The site on this putative pre-16S rRNA nuclease from Limosilactobacillus reuteri poses a mixed chemical problem: helices that place greasy side chains among charged ones, next to a strand with backbone groups free to hydrogen-bond. A binder has to cover the grease without stranding a charge. All structures and binding outcomes here come from computer prediction, not from measurement.

The target sequence: MRLMGLDVGSKTVGISVSDPLGWTAQAVEIIPIDEENEIFGIDRVAELVKKEQVAGFVIGLPKNMNNTEGPRVEASQHYGKLLQQRFPDIPIDFQDERLTTVEAHRMLVEEADISRAKQKKVIDEVAATFILQSYLDRHGRLVNKLK

The starting binder, a nanobody numbered sequentially along its chain: QVQLVESGGGLVQPGGSLRLSCAASGSIARINTRGWYRQAPGKQRELVAHIFSSGSTNYADSVKGRFTISRDNAKNTVYLQMNSLKPEDTAVYYCNEKSLTFSPGGRVRATVSSSWGQGTQVTVSS

Folding the sequences together gives this model.
Amino acid sequence: MRLMGLDVGSKTVGISVSDPLGWTAQAVEIIPIDEENEIFGIDRVAELVKKEQVAGFVIGLPKNMNNTEGPRVEASQHYGKLLQQRFPDIPIDFQDERLTTVEAHRMLVEEADISRAKQKKVIDEVAATFILQSYLDRHGRLVNKLK
Amino acid sequence: QVQLVESGGGLVQPGGSLRLSCAASGSIARINTRGWYRQAPGKQRELVAHIFSSGSTNYADSVKGRFTISRDNAKNTVYLQMNSLKPEDTAVYYCNEKSLTFSPGGRVRATVSSSWGQGTQVTVSS
Repeated sequence: MRLMGLDVGSKTVGISVSDPLGWTAQAVEIIPIDEENEIFGIDRVAELVKKEQVAGFVIGLPKNMNNTEGPRVEASQHYGKLLQQRFPDIPIDFQDERLTTVEAHRMLVEEADISRAKQKKVIDEVAATFILQSYLDRHGRLVNKLK
Repeated sequence: QVQLVESGGGLVQPGGSLRLSCAASGSIARINTRGWYRQAPGKQRELVAHIFSSGSTNYADSVKGRFTISRDNAKNTVYLQMNSLKPEDTAVYYCNEKSLTFSPGGRVRATVSSSWGQGTQVTVSS
């Protein structure tokens, strides 16, 4: 069984999964959505939940750097409610994204030497992965579900 | 696979100082950051500081101005200088290497993983 990490945006949801032992996070998919028209891609998430045998959801909270909550936090929480409705037996936890966003950007710029033109695309592809790995590194409460 | 070995923990009075060391050996990831996490009894593990190969650093708010992370690339060793220690700093301190790899193929798949040392105890008490 695995954890699923989610990076909820207005036009996409980034998906990652842990290994069964909770040591690593791997990027899986970027699901196109349309938040304005209430198309959230929940059916596609359901397919991935079955395929990966997901035991828990970890949703990033994009708080402002001053620790306040903006409209993107509310959107992420709303997505959590949609997942709770669709998967009542799968627990959900949230992960503060502030430091993971800075870490992802710096790893891509400083260590991977990725050009500015490519950074946005690569960051979008790995954001959910950094969210999930940060959660695993902190031993978030859902890690117990992997055993 | 990288192997990480911490040293330098111990018992110190409030206001004292300690310097932690973390030596890395084995298969070091090409794209990596090094850092220190800590875990106090009954609490979740938390980030203390991390450092990139360029020398750029980040710190948890609770340690800014008191702790300094540094890196000696020639020795593959990361240090944490802890000054003005408080009882709240009492914890097991873990060295970490976080790595990012991209799998080959038609679709790029990123993997993020962590490697950990065994931990070293830091106790700050009067």

At the start, the binder's CDR1 and CDR2 loops lie against the target helix bearing M107 and E111, while CDR3 pairs with the strand at A25 and A27 and reaches the helix bearing F130. This design is the first running best, and each mutant is built on the running best of the moment. Replacements are always in the binder.

The first mutant combines F52V and S53G in CDR2 with L100W in CDR3. Binder F52 rests on target R106 and M107, S53 hydrogen-bonds to target E111, and L100 touches target L108 and F130. Against the running best, the trio is predicted to make a poorer binder. The pose shifts: V52 meets target E103, G53 holds nothing steadily, and W100 lies on target M107, T129, F130 and Q133. Lost CDR2 contacts may outweigh whatever the larger ring adds.

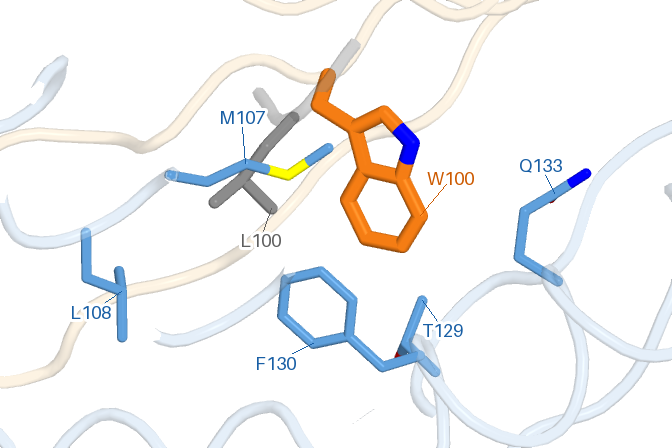
L100W near target M107, L108 and F130, with the old side chain gray, the new one orange and target residues blue. Here and below, any dashes link polar atoms that lie close in one sampled model; the text follows the consensus of the predictions, so the two can differ.

Next comes A110V in CDR3, where the alanine pairs its backbone with target A27 and touches V126. Following this replacement, predicted binding is reduced. The valine keeps both contacts and adds target E125, but binder K98 loses its salt bridge to target E103. The cost may therefore lie away from the replaced residue.

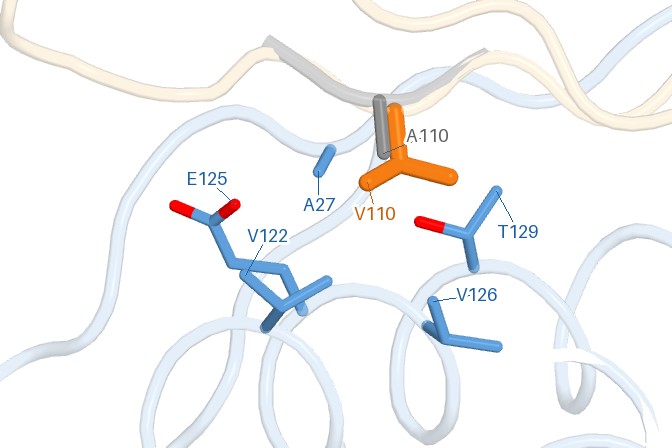
A110V near target A27, E125 and V126.

The same A110V is now joined by V108L, at a CDR3 valine that only grazes target E125. For this mutant, the modelled association is disfavored relative to the running best. Binder L108 reaches target V122, but V110 lacks the backbone bond to target A27, suggesting that the loop sits less well along the strand.

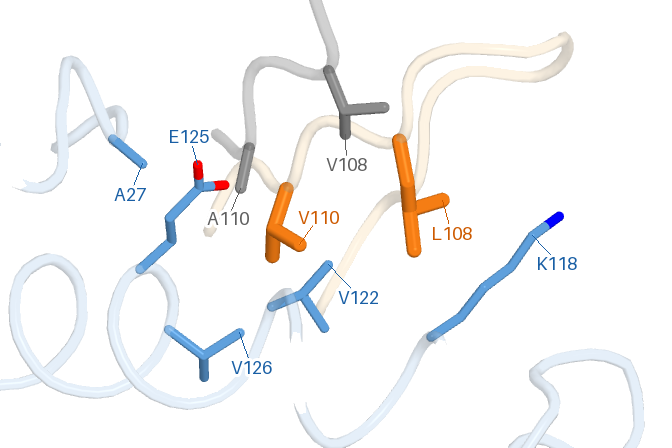
A110V and V108L near target A27, V122 and V126.

Another mutant pairs V108L with L100F, replacing the leucine that touches target L108 and F130. Predicted binding deteriorates sharply versus the running best. No reliable pose emerges, so there are no contacts to explain the drop.

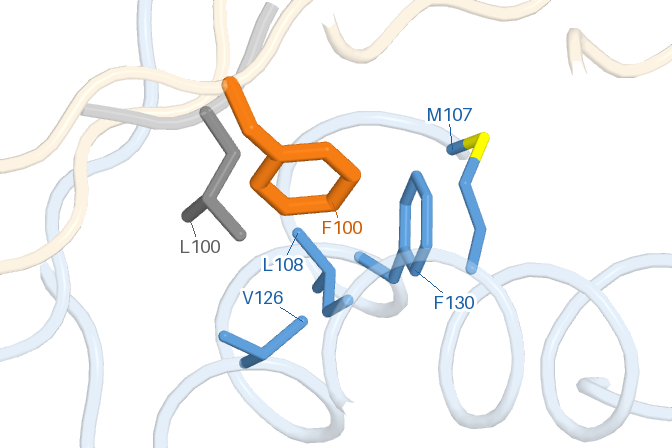
L100F near target M107, L108, V126 and F130.

I31T in CDR1 and F52R replace an isoleucine touching target E111 and A112 and the ring on target R106 and M107. If tested, this mutant is expected to come out far behind the running best. Its placement is uncertain. Both replacements make hydrophobic contacts polar, and the arginine could be repelled by target R106.

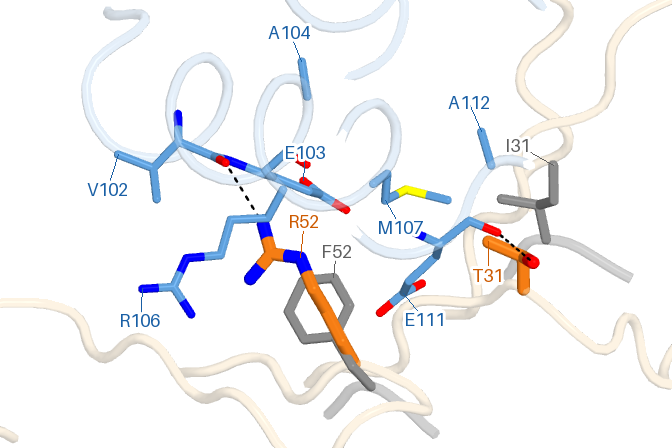
F52R and I31T near target R106, M107, E111 and A112.

L100F and A110V are then combined, at the leucine on target L108 and F130 and the alanine on target A27 and V126. Against the running best, the pair is predicted to give a better binder, and it becomes the running best. In a shifted pose, F100 lies on target V126, T129 and F130, while V110 keeps the A27 pairing and adds a backbone bond to target E125. Binder H50 and F52 also reach target F130, though CDR1 gives up its earlier contacts. Since A110V alone loses ground, F100 helps in this setting, probably by gathering rings around target F130.

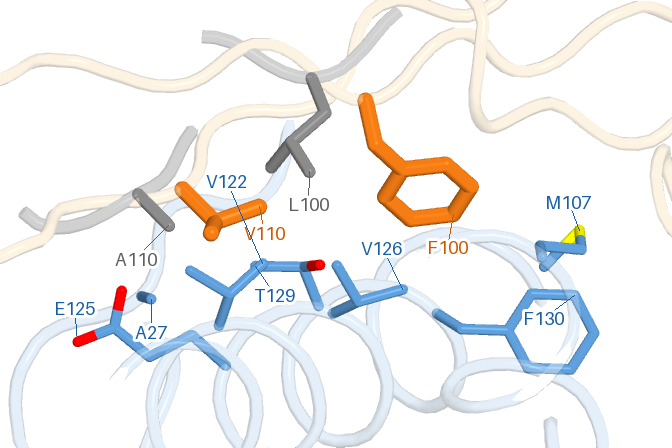
A110V and L100F near target A27, E125, V126 and F130.

In CDR2, H50L and F52H alter residues that now both touch target F130, with F52 also on target L99. Following these replacements, predicted binding is greatly reduced. There is no dependable pose to inspect, but losing one ring and making the other more polar may disrupt the packing around F130.

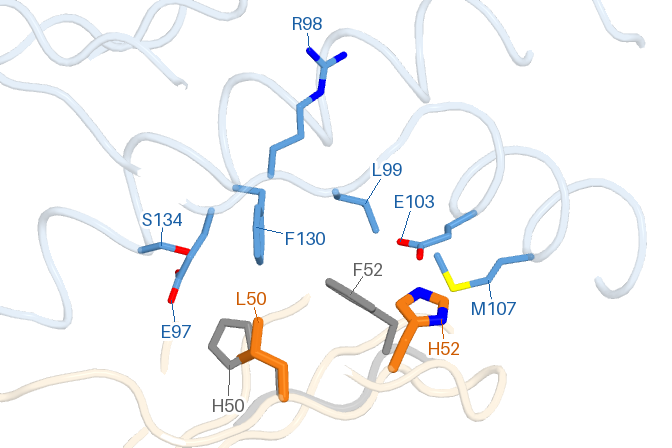
F52H and H50L near target L99, E103 and F130, with the mutant laid onto the earlier pose.

F52D replaces that same phenylalanine, together with S114N at a CDR3 serine that touches target Q133 and hydrogen-bonds to D137. The modelled association is strongly disfavored relative to the running best, and the binder finds no convincing position. An aspartate would suit hydrophobic neighbors poorly, although S114N may share the blame.

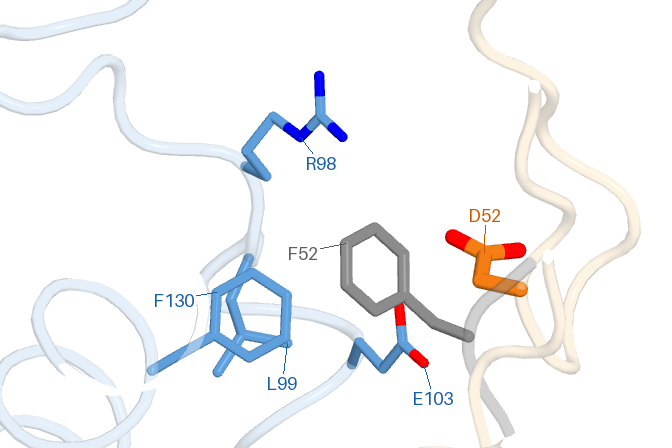
F52D near target L99, E103 and F130.

R107V changes a CDR3 arginine with no lasting target contact. Predicted binding deteriorates versus the running best. The valine makes no lasting contact either, so the contacts leave this result unexplained.

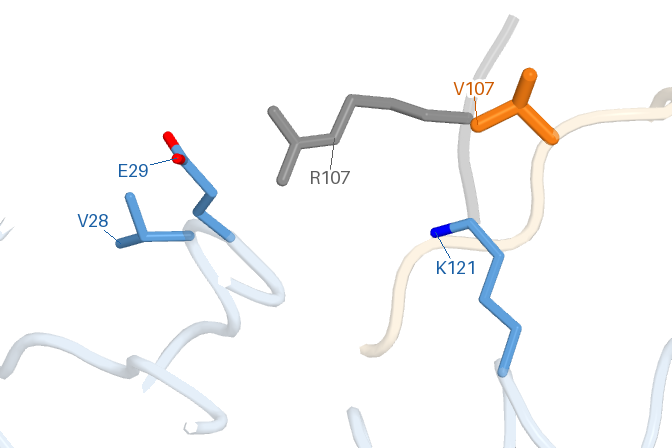
R107V near target V28, E29 and K121.

T33V changes a CDR1 threonine that now rests on target F130. If tested, this mutant is expected to come out ahead, and it becomes the running best. V33 keeps the same contact. Valine has nearly threonine's shape, with a methyl in place of the hydroxyl, so the likely benefit is a fully nonpolar surface against the ring.

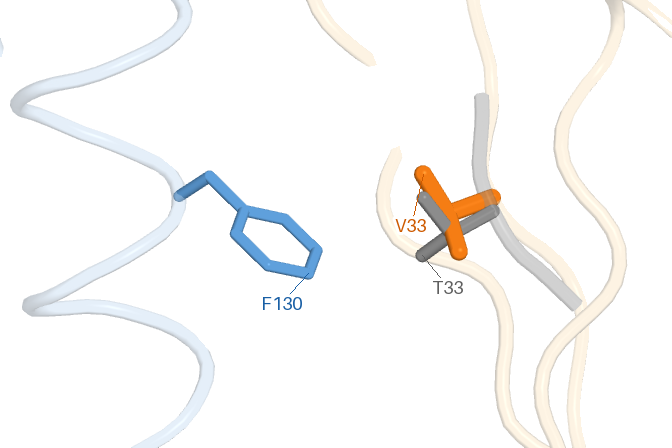
T33V beside target F130.

H50Y comes with V112D. Binder H50 touches target F130, while V112 in CDR3 pairs its backbone with target A25 and leans on T129 and Q133. Against the running best, the result is predicted to be a much poorer binder. No trustworthy pose results. Burying a carboxylate at 112 could be costly, but the tyrosine's share is unknown.

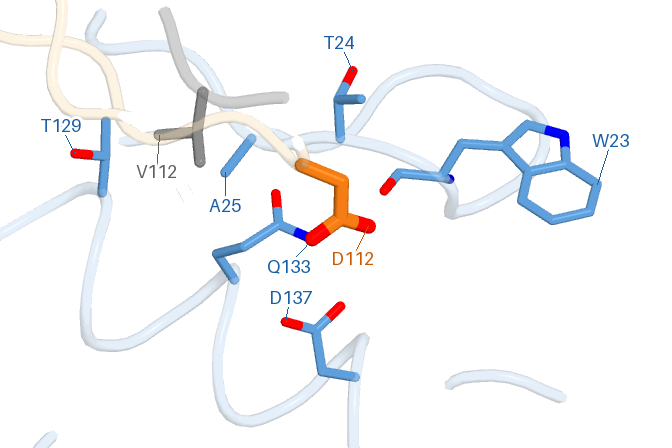
V112D near target A25, T129 and Q133, with the mutant laid onto the earlier pose.

V112R alone changes that same valine between the target's strand and helix. Following it, predicted binding is greatly reduced, again without a credible pose. Here the cause is isolated, and together with V112D it suggests that this spot prefers a compact, uncharged side chain.

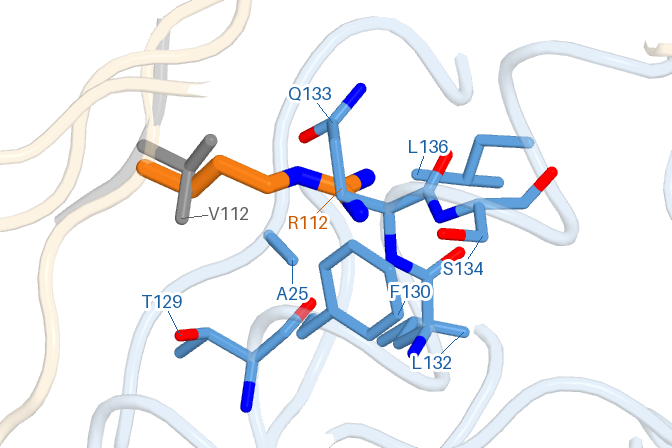
V112R near target A25, T129 and Q133, with the mutant laid onto the earlier pose.

I31L, K98R and V108I arrive together. Binder I31 touches target M107; K98 in CDR3 runs along target F130, Q133 and S134 to a salt bridge with D137; and V108 touches target V122 and bonds through its backbone to K121. The modelled association is strongly disfavored relative to the running best. With no reliable pose, the cause stays open. Each replacement preserves chemical character, so shape may matter.

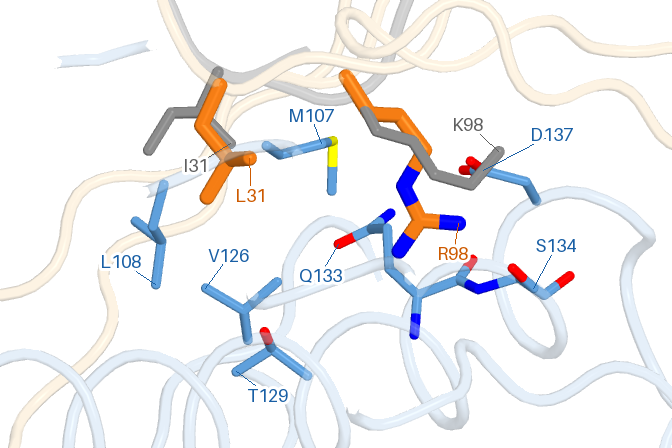
K98R and I31L near target M107, Q133, S134 and D137, with the mutant laid onto the earlier pose.

V33P and S54D change the valine on target F130 and a CDR2 serine that hydrogen-bonds to target E103 and touches R106 and M107. Predicted binding deteriorates versus the running best. P33 hardly reaches F130, and D54 puts a negative charge near E103. Either looser packing or repulsion could account for the loss.

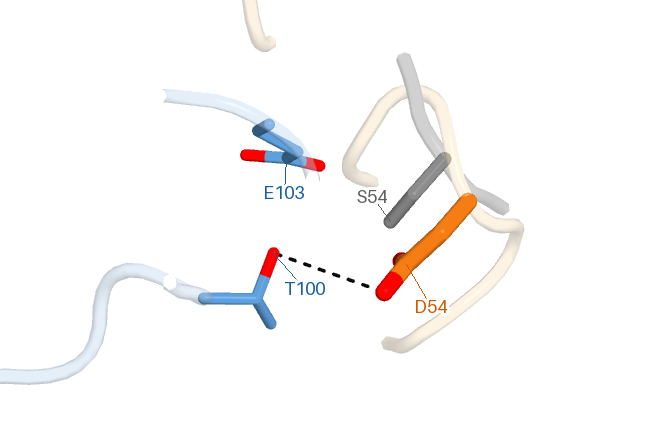
S54D near target T100 and E103, with the old binder laid onto the new pose.

S53I, S54Y and V108L replace a serine that brushes target M107, the serine bonded to target E103, and the valine on target V122. If tested, this mutant is expected to come out far behind the running best. The binder moves: I53 skims target A27 and E125, Y54 lies along target A27 to I30, and binder L108 meets target T100 and E103. Binder V33 leaves target F130. The added bulk may not fit the earlier arrangement.

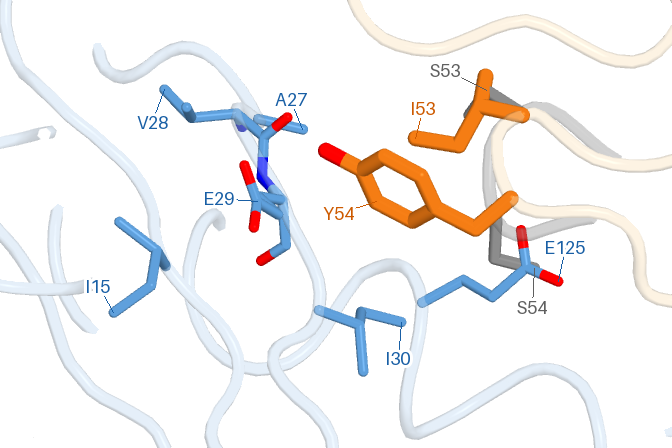
S54Y and S53I near target A27, V28, E29 and E125, with the old binder laid onto the new pose.

V33S and F100Y alter the valine on target F130 and the ring on target V126 and F130. Against the running best, they are predicted to leave a much poorer binder. The pose shifts, S33 has no stable contact, and Y100 lies on target M107 and F130, while binder H50 and K98 slip off F130. Both replacements bring a hydroxyl to a greasy patch, which fits the lesson of T33V.

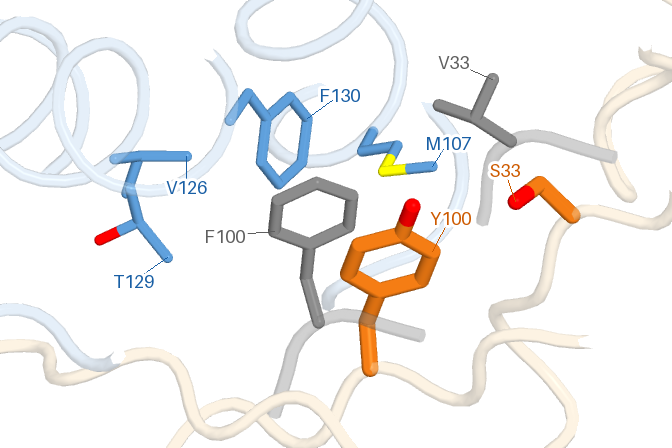
F100Y and V33S near target M107, V126 and F130.

I31F, F52W and R107V change the isoleucine on target M107, the ring now touching target L99, E103, M107 and F130, and the arginine without a steady partner. Following these replacements, predicted binding is enhanced, and this mutant becomes the running best. F31 spreads over target M107, L108 and E111. W52 touches target A104, M107, V126 and F130, and both packs against and hydrogen-bonds to E103. V107 still has no steady partner and is unfavorable alone, so the larger rings are the likelier source of the gain, though neither is isolated.

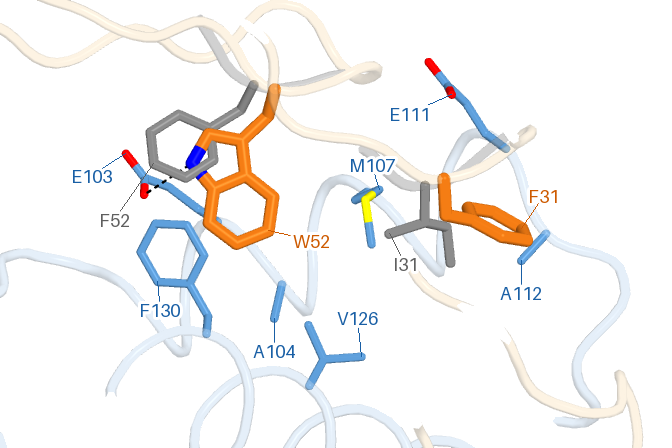
F52W and I31F near target E103, M107, E111, V126 and F130.

That mutant is the best overall, carrying I31F, T33V, F52W, L100F, R107V and A110V. It is predicted to bind far better than the start, with a confidently modelled interface.

Its sequence: QVQLVESGGGLVQPGGSLRLSCAASGSIARFNVRGWYRQAPGKQRELVAHIWSSGSTNYADSVKGRFTISRDNAKNTVYLQMNSLKPEDTAVYYCNEKSFTFSPGGVVRVTVSSSWGQGTQVTVSS

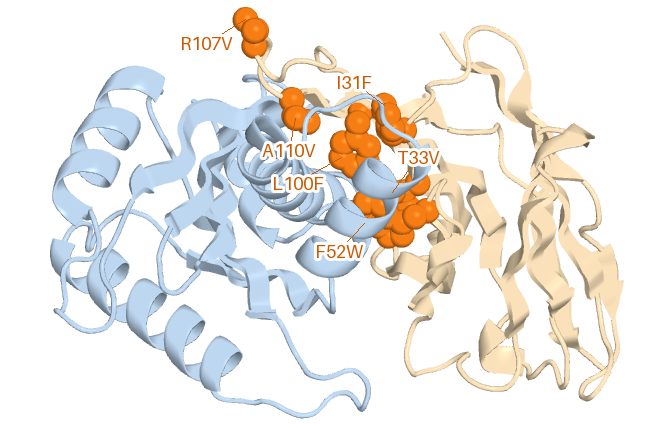
The final complex, with the target pale blue, the binder pale orange and side chains that differ from the start as orange spheres.

For this target, the predictions favor a hydrophobic cover over its M107, V126 and F130. The binder supplies it with aromatic rings at 31, 52 and 100, valine at 33 and histidine at 50. Tryptophan at 52 seems apt because it can also donate a hydrogen bond to target E103. Along the target's strand, the favored design pairs the backbones of binder V110 and V112 with A27 and A25, although valine at 110 appears in improved designs only alongside F100. At the polar edge, binder K98 and S114 engage target D137.

The predictions argue against charge at binder position 112 and a hydroxyl at 33. More tentatively, since these come only in combination, they disfavor small or charged residues at 52, tyrosine at 100, acid or bulk at 54, and anything larger than valine at 108. They favor judging replacements in context, because one that loses ground alone can still belong to a design predicted to bind better.